The target is MORN repeat-containing protein 5 from Ditrysia.

Target sequence: MTDVLGGESDPELKKIAKEVPVVQDHGCFVHDTGDTYEGLFEAKKKDRSVKMHGLGAYKTAEGDIYSGIWEHDRLGFSDIAHVLYTNGAKFEGLLKDWCYSGPGKYIYPDNSVLLCDFADNAPVGKLKLLDPNGHAWLGKSEVGFAWMEASSHYYDMLDKESKTKRRSTKCKDLKESDI

Starting minibinder sequence: SSSTPAERRRRGRRERGRFILVILMRNPDGGRWKIKVLRLTPDSIELIAEAEYDEEPEEIPPEILEIVRRLQ

Predicted complex (target, then binder):
Amino acid sequence: MTDVLGGESDPELKKIAKEVPVVQDHGCFVHDTGDTYEGLFEAKKKDRSVKMHGLGAYKTAEGDIYSGIWEHDRLGFSDIAHVLYTNGAKFEGLLKDWCYSGPGKYIYPDNSVLLCDFADNAPVGKLKLLDPNGHAWLGKSEVGFAWMEASSHYYDMLDKESKTKRRSTKCKDLKESDI
Amino acid sequence: SSSTPAERRRRGRRERGRFILVILMRNPDGGRWKIKVLRLTPDSIELIAEAEYDEEPEEIPPEILEIVRRLQ
């Protein structure tokens, strides 16, 4: 089953095999929790440990699906993870210890989208909220909440009144010197 | 154990159900300002409270902070 890694004369494959005394293969595993994994893994010969490593999908007993490229039992470490929740919500982003960590996008079942950085599952820093019609809200996180403002009220008026029409009389109430 | 992947996932869902958005907007008539308090849950974004103000709030008003604190 490790023949898929058989770049026989490839020095990079030899270097990988020389540095890591493990077997790589594809499998399906069922945990005592009812969680399952299907995908690539590594098995260490000496201690017989198995780690998820490579492309794979982890399905929780509840039915949520965590997909992407695994690195020694870690998902979303170097590459974006894709999580599909049973309620239809989705997460796309980085993870650390199964928690949202780093840049991420949470997609609600109604297609509202929250974009922000996360730290230990909590939004941090700047946030963007998109409603299902594409209206955007921008803000900054505090402890447990975020203060948000519309990115542009002008979009709502354009969508409702025809995108080519503007009220006449423009003036400079917007931003005089530096916008 | 207490730090299993399942426990961390459940904590993440609870944490998202405790995060509050306080959204400032201007009414279409251009006169008054509105603040909406929304709760992020795993399933939806829920409207919890609204308030209107004659002048643009530059910081979150104290009465809104009270609502946020009670929701946390």

All structures here are models, and every effect on binding is a computed estimate that no experiment has checked.

## Mutant 1: R8Y

Problem: Binder Arg8, in the first helix, lies against target Asp97 and Cys99 and hydrogen-bonds to the Asp97 backbone. What does tyrosine do here?

Solution: Predicted affinity is lower, so the starting design stays. Tyrosine only grazes Asp97, and the lost hydrogen bond and packing probably outweigh new salt bridges elsewhere.

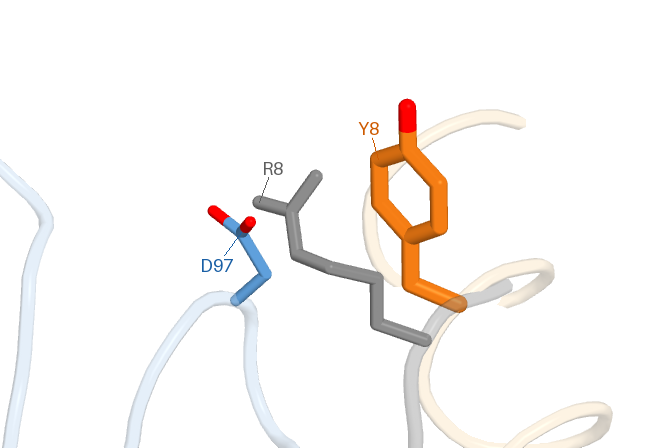
R8Y beside target Asp97, with the old binder overlaid on the new pose, the old side chain gray, the new one orange and the target blue. Only one of the repeated predictions is pictured each time, with dashes for its possible hydrogen bonds; a bond that most other predictions lack is treated as absent in the text.

## Mutant 2: I60W

Problem: Binder Ile60, in a loop, rests on target Phe145 and Trp147. How does tryptophan compare?

Solution: The mutant ranks lower and is dropped. Tryptophan keeps both partners and reaches target Glu142, but the binder shifts, suggesting that the large ring fits awkwardly.

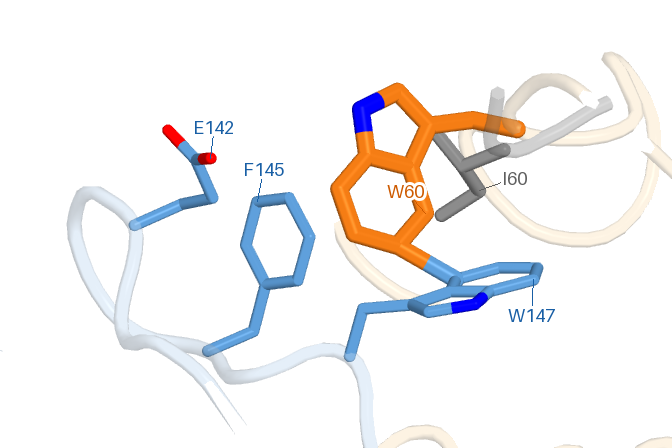
I60W with target Glu142, Phe145 and Trp147.

## Mutant 3: M25E

Problem: Binder Met25, on the first strand, just brushes target Trp137. What happens with glutamate?

Solution: The replacement is predicted to boost binding and is carried forward. Glutamate hydrogen-bonds to Trp137, likely turning a marginal contact into a specific one.

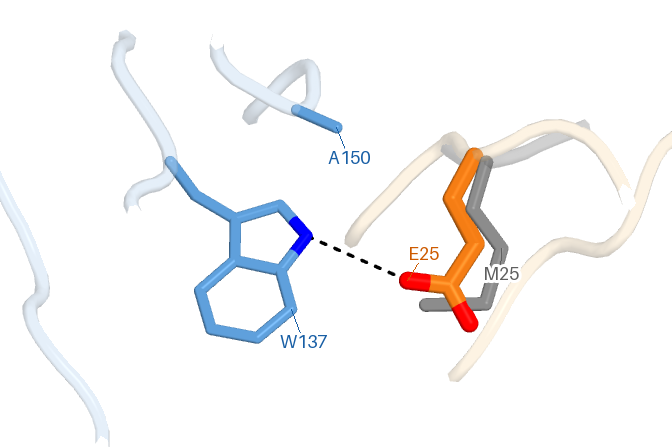
M25E with target Trp137 and Ala150, the old binder overlaid on the new pose.

## Mutant 4: A6R

Problem: Binder Ala6, in the first helix, has no lasting contact with the target. Does arginine change the ranking?

Solution: The replacement is predicted to be neutral and is not kept. Arginine forms salt bridges with target Asp35 and Glu62, but these may only repay the cost of desolvating and ordering a flexible charge.

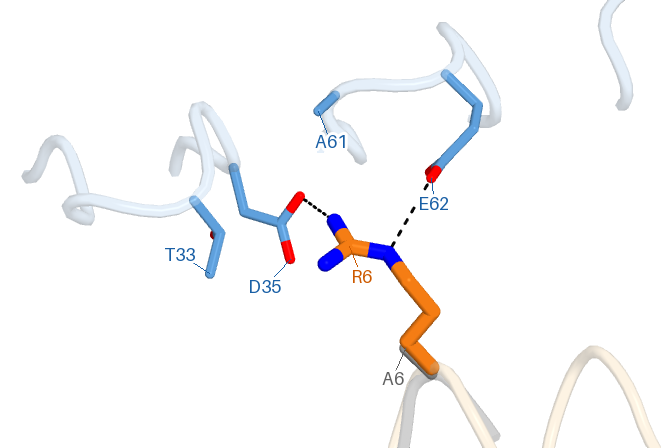
A6R with target Thr33, Asp35, Ala61 and Glu62.

## Mutant 5: I60P

Problem: What if proline replaces binder Ile60, the loop residue lying on target Phe145 and Trp147?

Solution: This mutant ranks higher and becomes the best design so far. Proline touches both aromatics and may stiffen the loop while staying compact and nonpolar. The binder's first helix also trades some contacts for salt bridges to target Glu62 and Asp64, which could contribute.

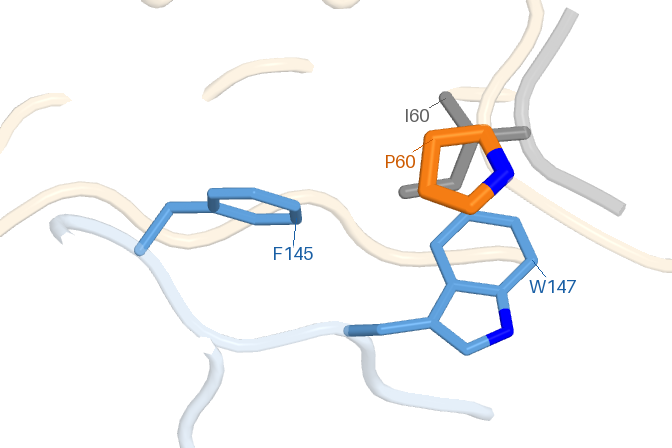
I60P with target Phe145 and Trp147.

## Mutant 6: R39I

Problem: Binder Arg39, on the second strand, makes only glancing contact with target Ile179. How does isoleucine fare?

Solution: It is predicted to diminish binding, so arginine stays. Isoleucine finds no consistent partner, and several contacts change elsewhere. The local contacts do not explain the decline.

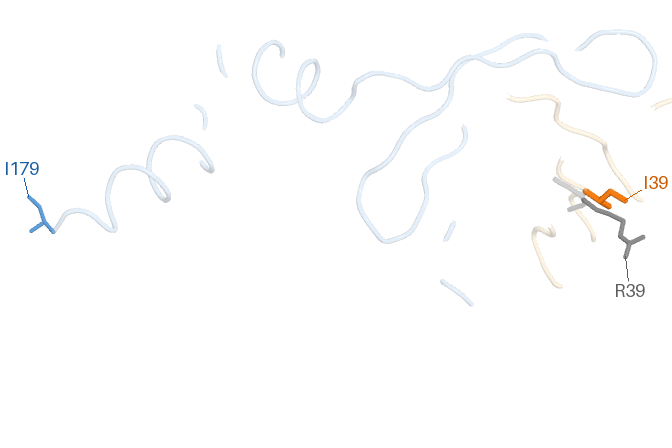
R39I with target Ile179.

## Mutant 7: L24E

Problem: Binder Leu24, on the first strand, sits against target Trp147 and Glu149, while its backbone pairs with target Met148 and Ala150. What follows from putting glutamate here?

Solution: Predicted affinity is far lower, and leucine is retained. The backbone pairing survives, but the packing on Trp147 goes and a negative charge lands near Glu149. Lost hydrophobic contact and repulsion probably act together.

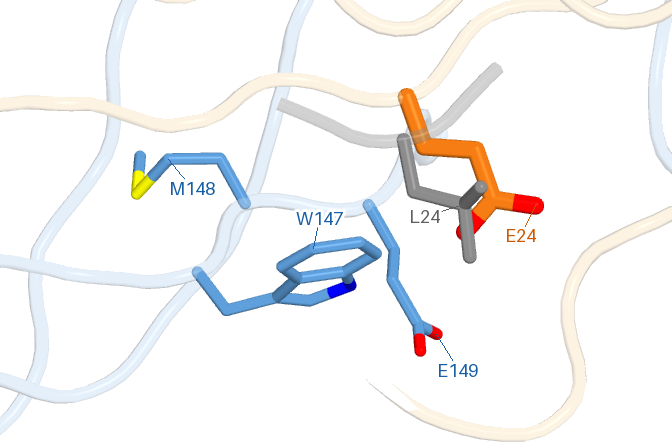
L24E with target Trp147, Met148 and Glu149.

## Mutant 8: R9S

Problem: Binder Arg9, in the first helix, forms salt bridges with target Asp35 and Glu62 and leans on Thr60 and Trp98. Where does serine rank?

Solution: It ranks lower than the best design so far and is set aside. Serine still touches Trp98 and hydrogen-bonds to target Tyr66, but the binder moves. A short neutral group apparently cannot make up for the salt bridges.

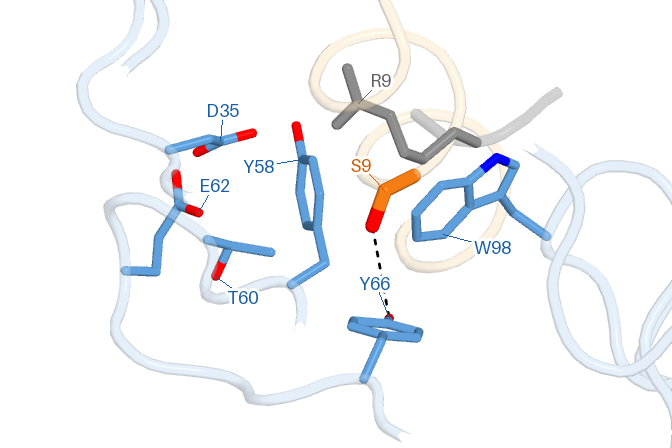
R9S with target Asp35, Thr60, Glu62, Tyr66 and Trp98.

## Mutant 9: P60D

Problem: The binder's loop now has Pro60 against target Phe145 and Trp147. What is the effect of aspartate?

Solution: It is predicted to destabilize the complex greatly, so proline stays. Aspartate forms a salt bridge with target Lys140, but leaves both aromatics as the binder repositions. This patch seems to need a compact nonpolar partner.

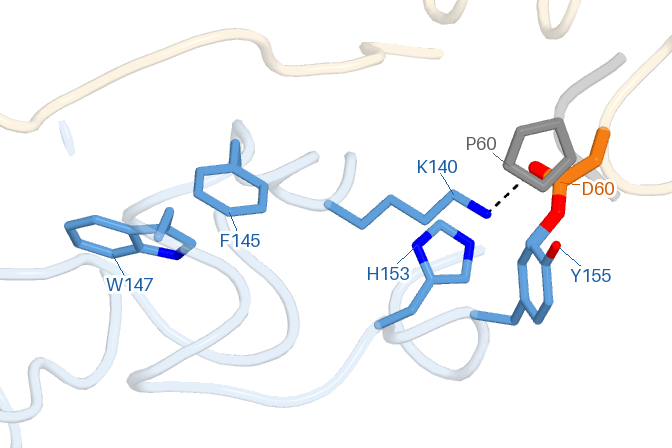
P60D with target Lys140, Phe145 and Trp147.

## Mutant 10: P42W

Problem: Binder Pro42, in a loop, hydrogen-bonds through its backbone to target Asn87 and Tyr106. What does tryptophan bring?

Solution: The replacement is predicted to be deleterious and is discarded. The bond to Tyr106 remains, while that to Asn87 gives way to packing. Proline may hold the loop in a shape that serves both bonds.

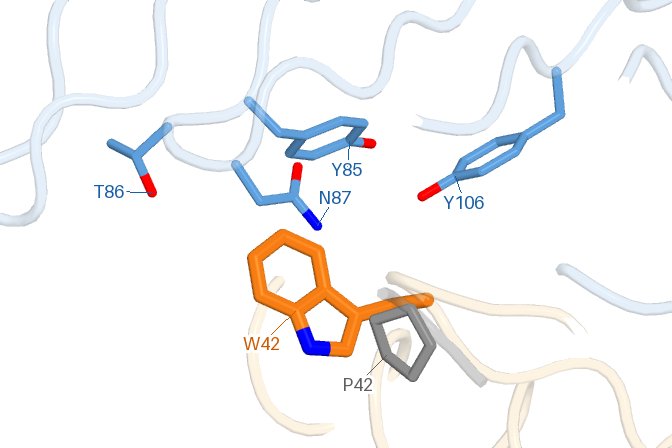
P42W with target Tyr85, Thr86, Asn87 and Tyr106.

## Mutant 11: R16Q

Problem: Binder Arg16, in the loop after the first helix, lies among target Tyr85, Tyr100 and Tyr106, hydrogen-bonding to the last. How does glutamine do?

Solution: Predicted affinity is higher, making this the best design so far. Glutamine still touches Tyr100 and hydrogen-bonds to target Tyr85, Asn121 and the Trp98 backbone. Its amide, both donor and acceptor, likely suits these polar groups. Meanwhile, binder Arg13 takes over the bond to Tyr106.

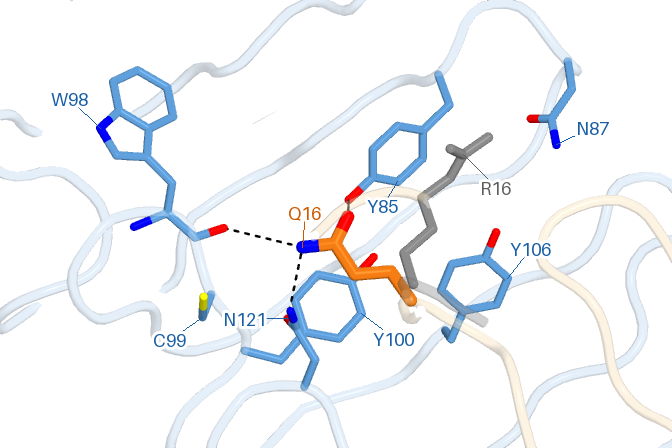
R16Q with target Tyr85, Trp98, Tyr100, Tyr106 and Asn121.

## Mutant 12: L21V

Problem: Binder Leu21, on the first strand, meets target Leu129 and Met148. Does shortening it to valine matter?

Solution: Predicted affinity is about unchanged, and leucine stays. Valine keeps Met148 but loses Leu129, suggesting that the latter contact adds little.

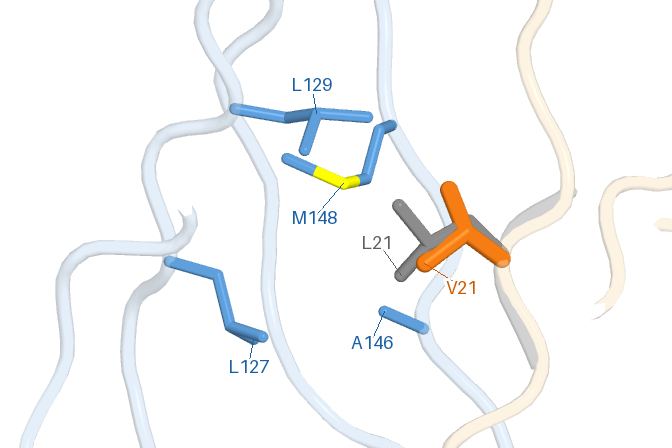
L21V with target Leu127, Leu129, Ala146 and Met148.

## Mutant 13: R13S

Problem: Binder Arg13, in the first helix, rests on target Tyr85 and hydrogen-bonds to Tyr106. What if it becomes serine?

Solution: The mutant ranks far lower and is dropped. Serine, probably too short, makes no lasting target contact, and binder Gln16 also loses its hold on target Asn121.

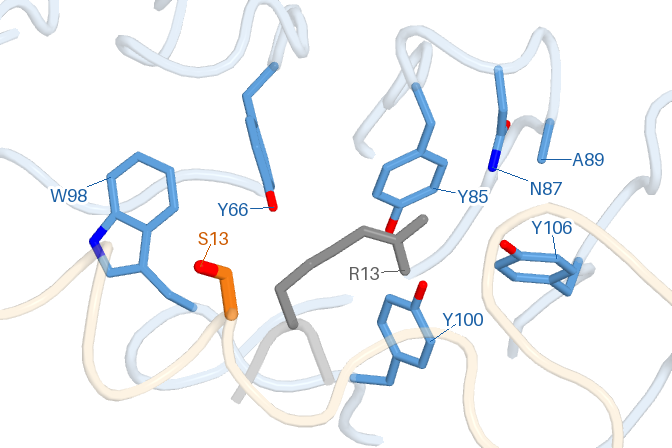
R13S with target Tyr85, Tyr100 and Tyr106.

## Mutant 14: A51I

Problem: Binder Ala51, on the third strand, touches target Leu174. What comes of the larger isoleucine?

Solution: The mutant ranks about the same, so alanine remains. Isoleucine has no steady partner, and the binder loses contacts elsewhere with target Lys172, Asp173 and Ser177. These contacts with the target's tail may count for little.

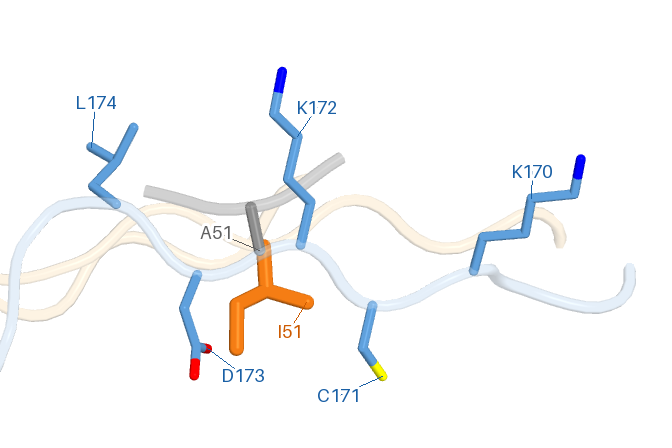
A51I with target Lys172, Asp173 and Leu174.

## Mutant 15: R13Q

Problem: How does glutamine compare with the binder's helical Arg13, which engages target Tyr85 and Tyr106?

Solution: It is predicted to diminish binding sharply, and arginine is kept. Glutamine hydrogen-bonds to target Asp64 and Tyr66 instead. As with serine, the original contacts vanish, suggesting that arginine's reach, and perhaps its charge, matters here.

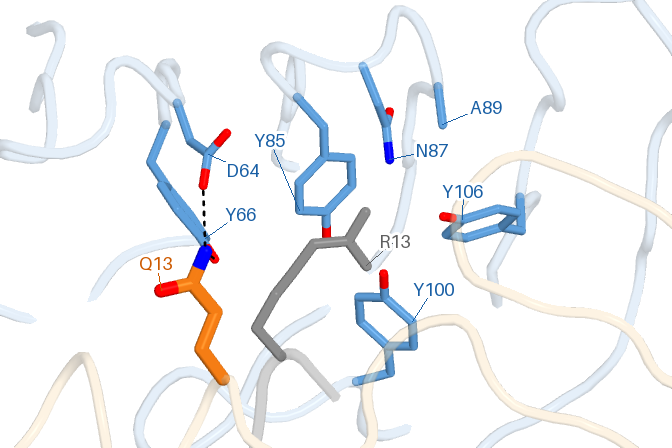
R13Q with target Asp64, Tyr66, Tyr85 and Tyr106.

## What the predictions favor

The best design overall carries M25E, I60P and R16Q, and ranks far higher than the start.

Final sequence: SSSTPAERRRRGRREQGRFILVILERNPDGGRWKIKVLRLTPDSIELIAEAEYDEEPEEPPPEILEIVRRLQ

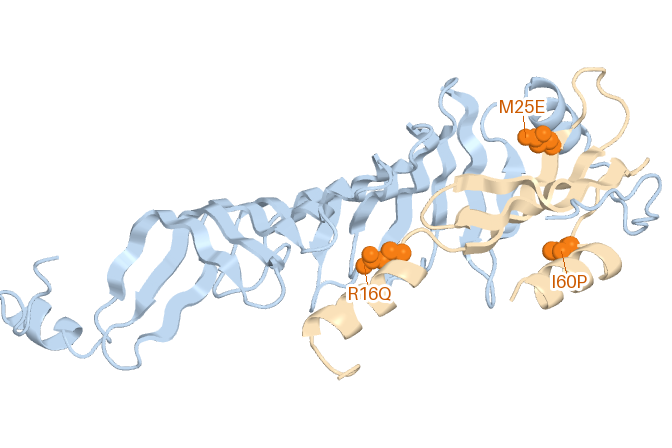
The final complex, with the target pale blue, the binder pale orange and the side chains that differ from the start as orange spheres.

The predictions favor a binder whose first strand pairs with the backbone of target Ala146 and Met148. On that strand, they prefer nonpolar Leu24 against target Trp147 and a hydrogen-bond partner at position 25 for target Trp137. Binder position 60 does best with a compact nonpolar residue on target Phe145 and Trp147, proline leading those tried.

Among the binder's polar contacts, the models favor Arg9 for target Asp35 and Glu62, Arg13 for target Tyr85 and Tyr106, and Gln16 for target Tyr85 and Asn121. Binder Arg8, Arg39 and Pro42 each outrank the one alternative tried, while positions 6, 21 and 51 tolerate theirs.

The predictions argue against an acid at binder position 24, a bulky ring or an acid at 60, and shorter neutral side chains at 9 or 13. A new salt bridge alone does not ensure higher predicted affinity, particularly when it costs packing on the target's aromatic rings.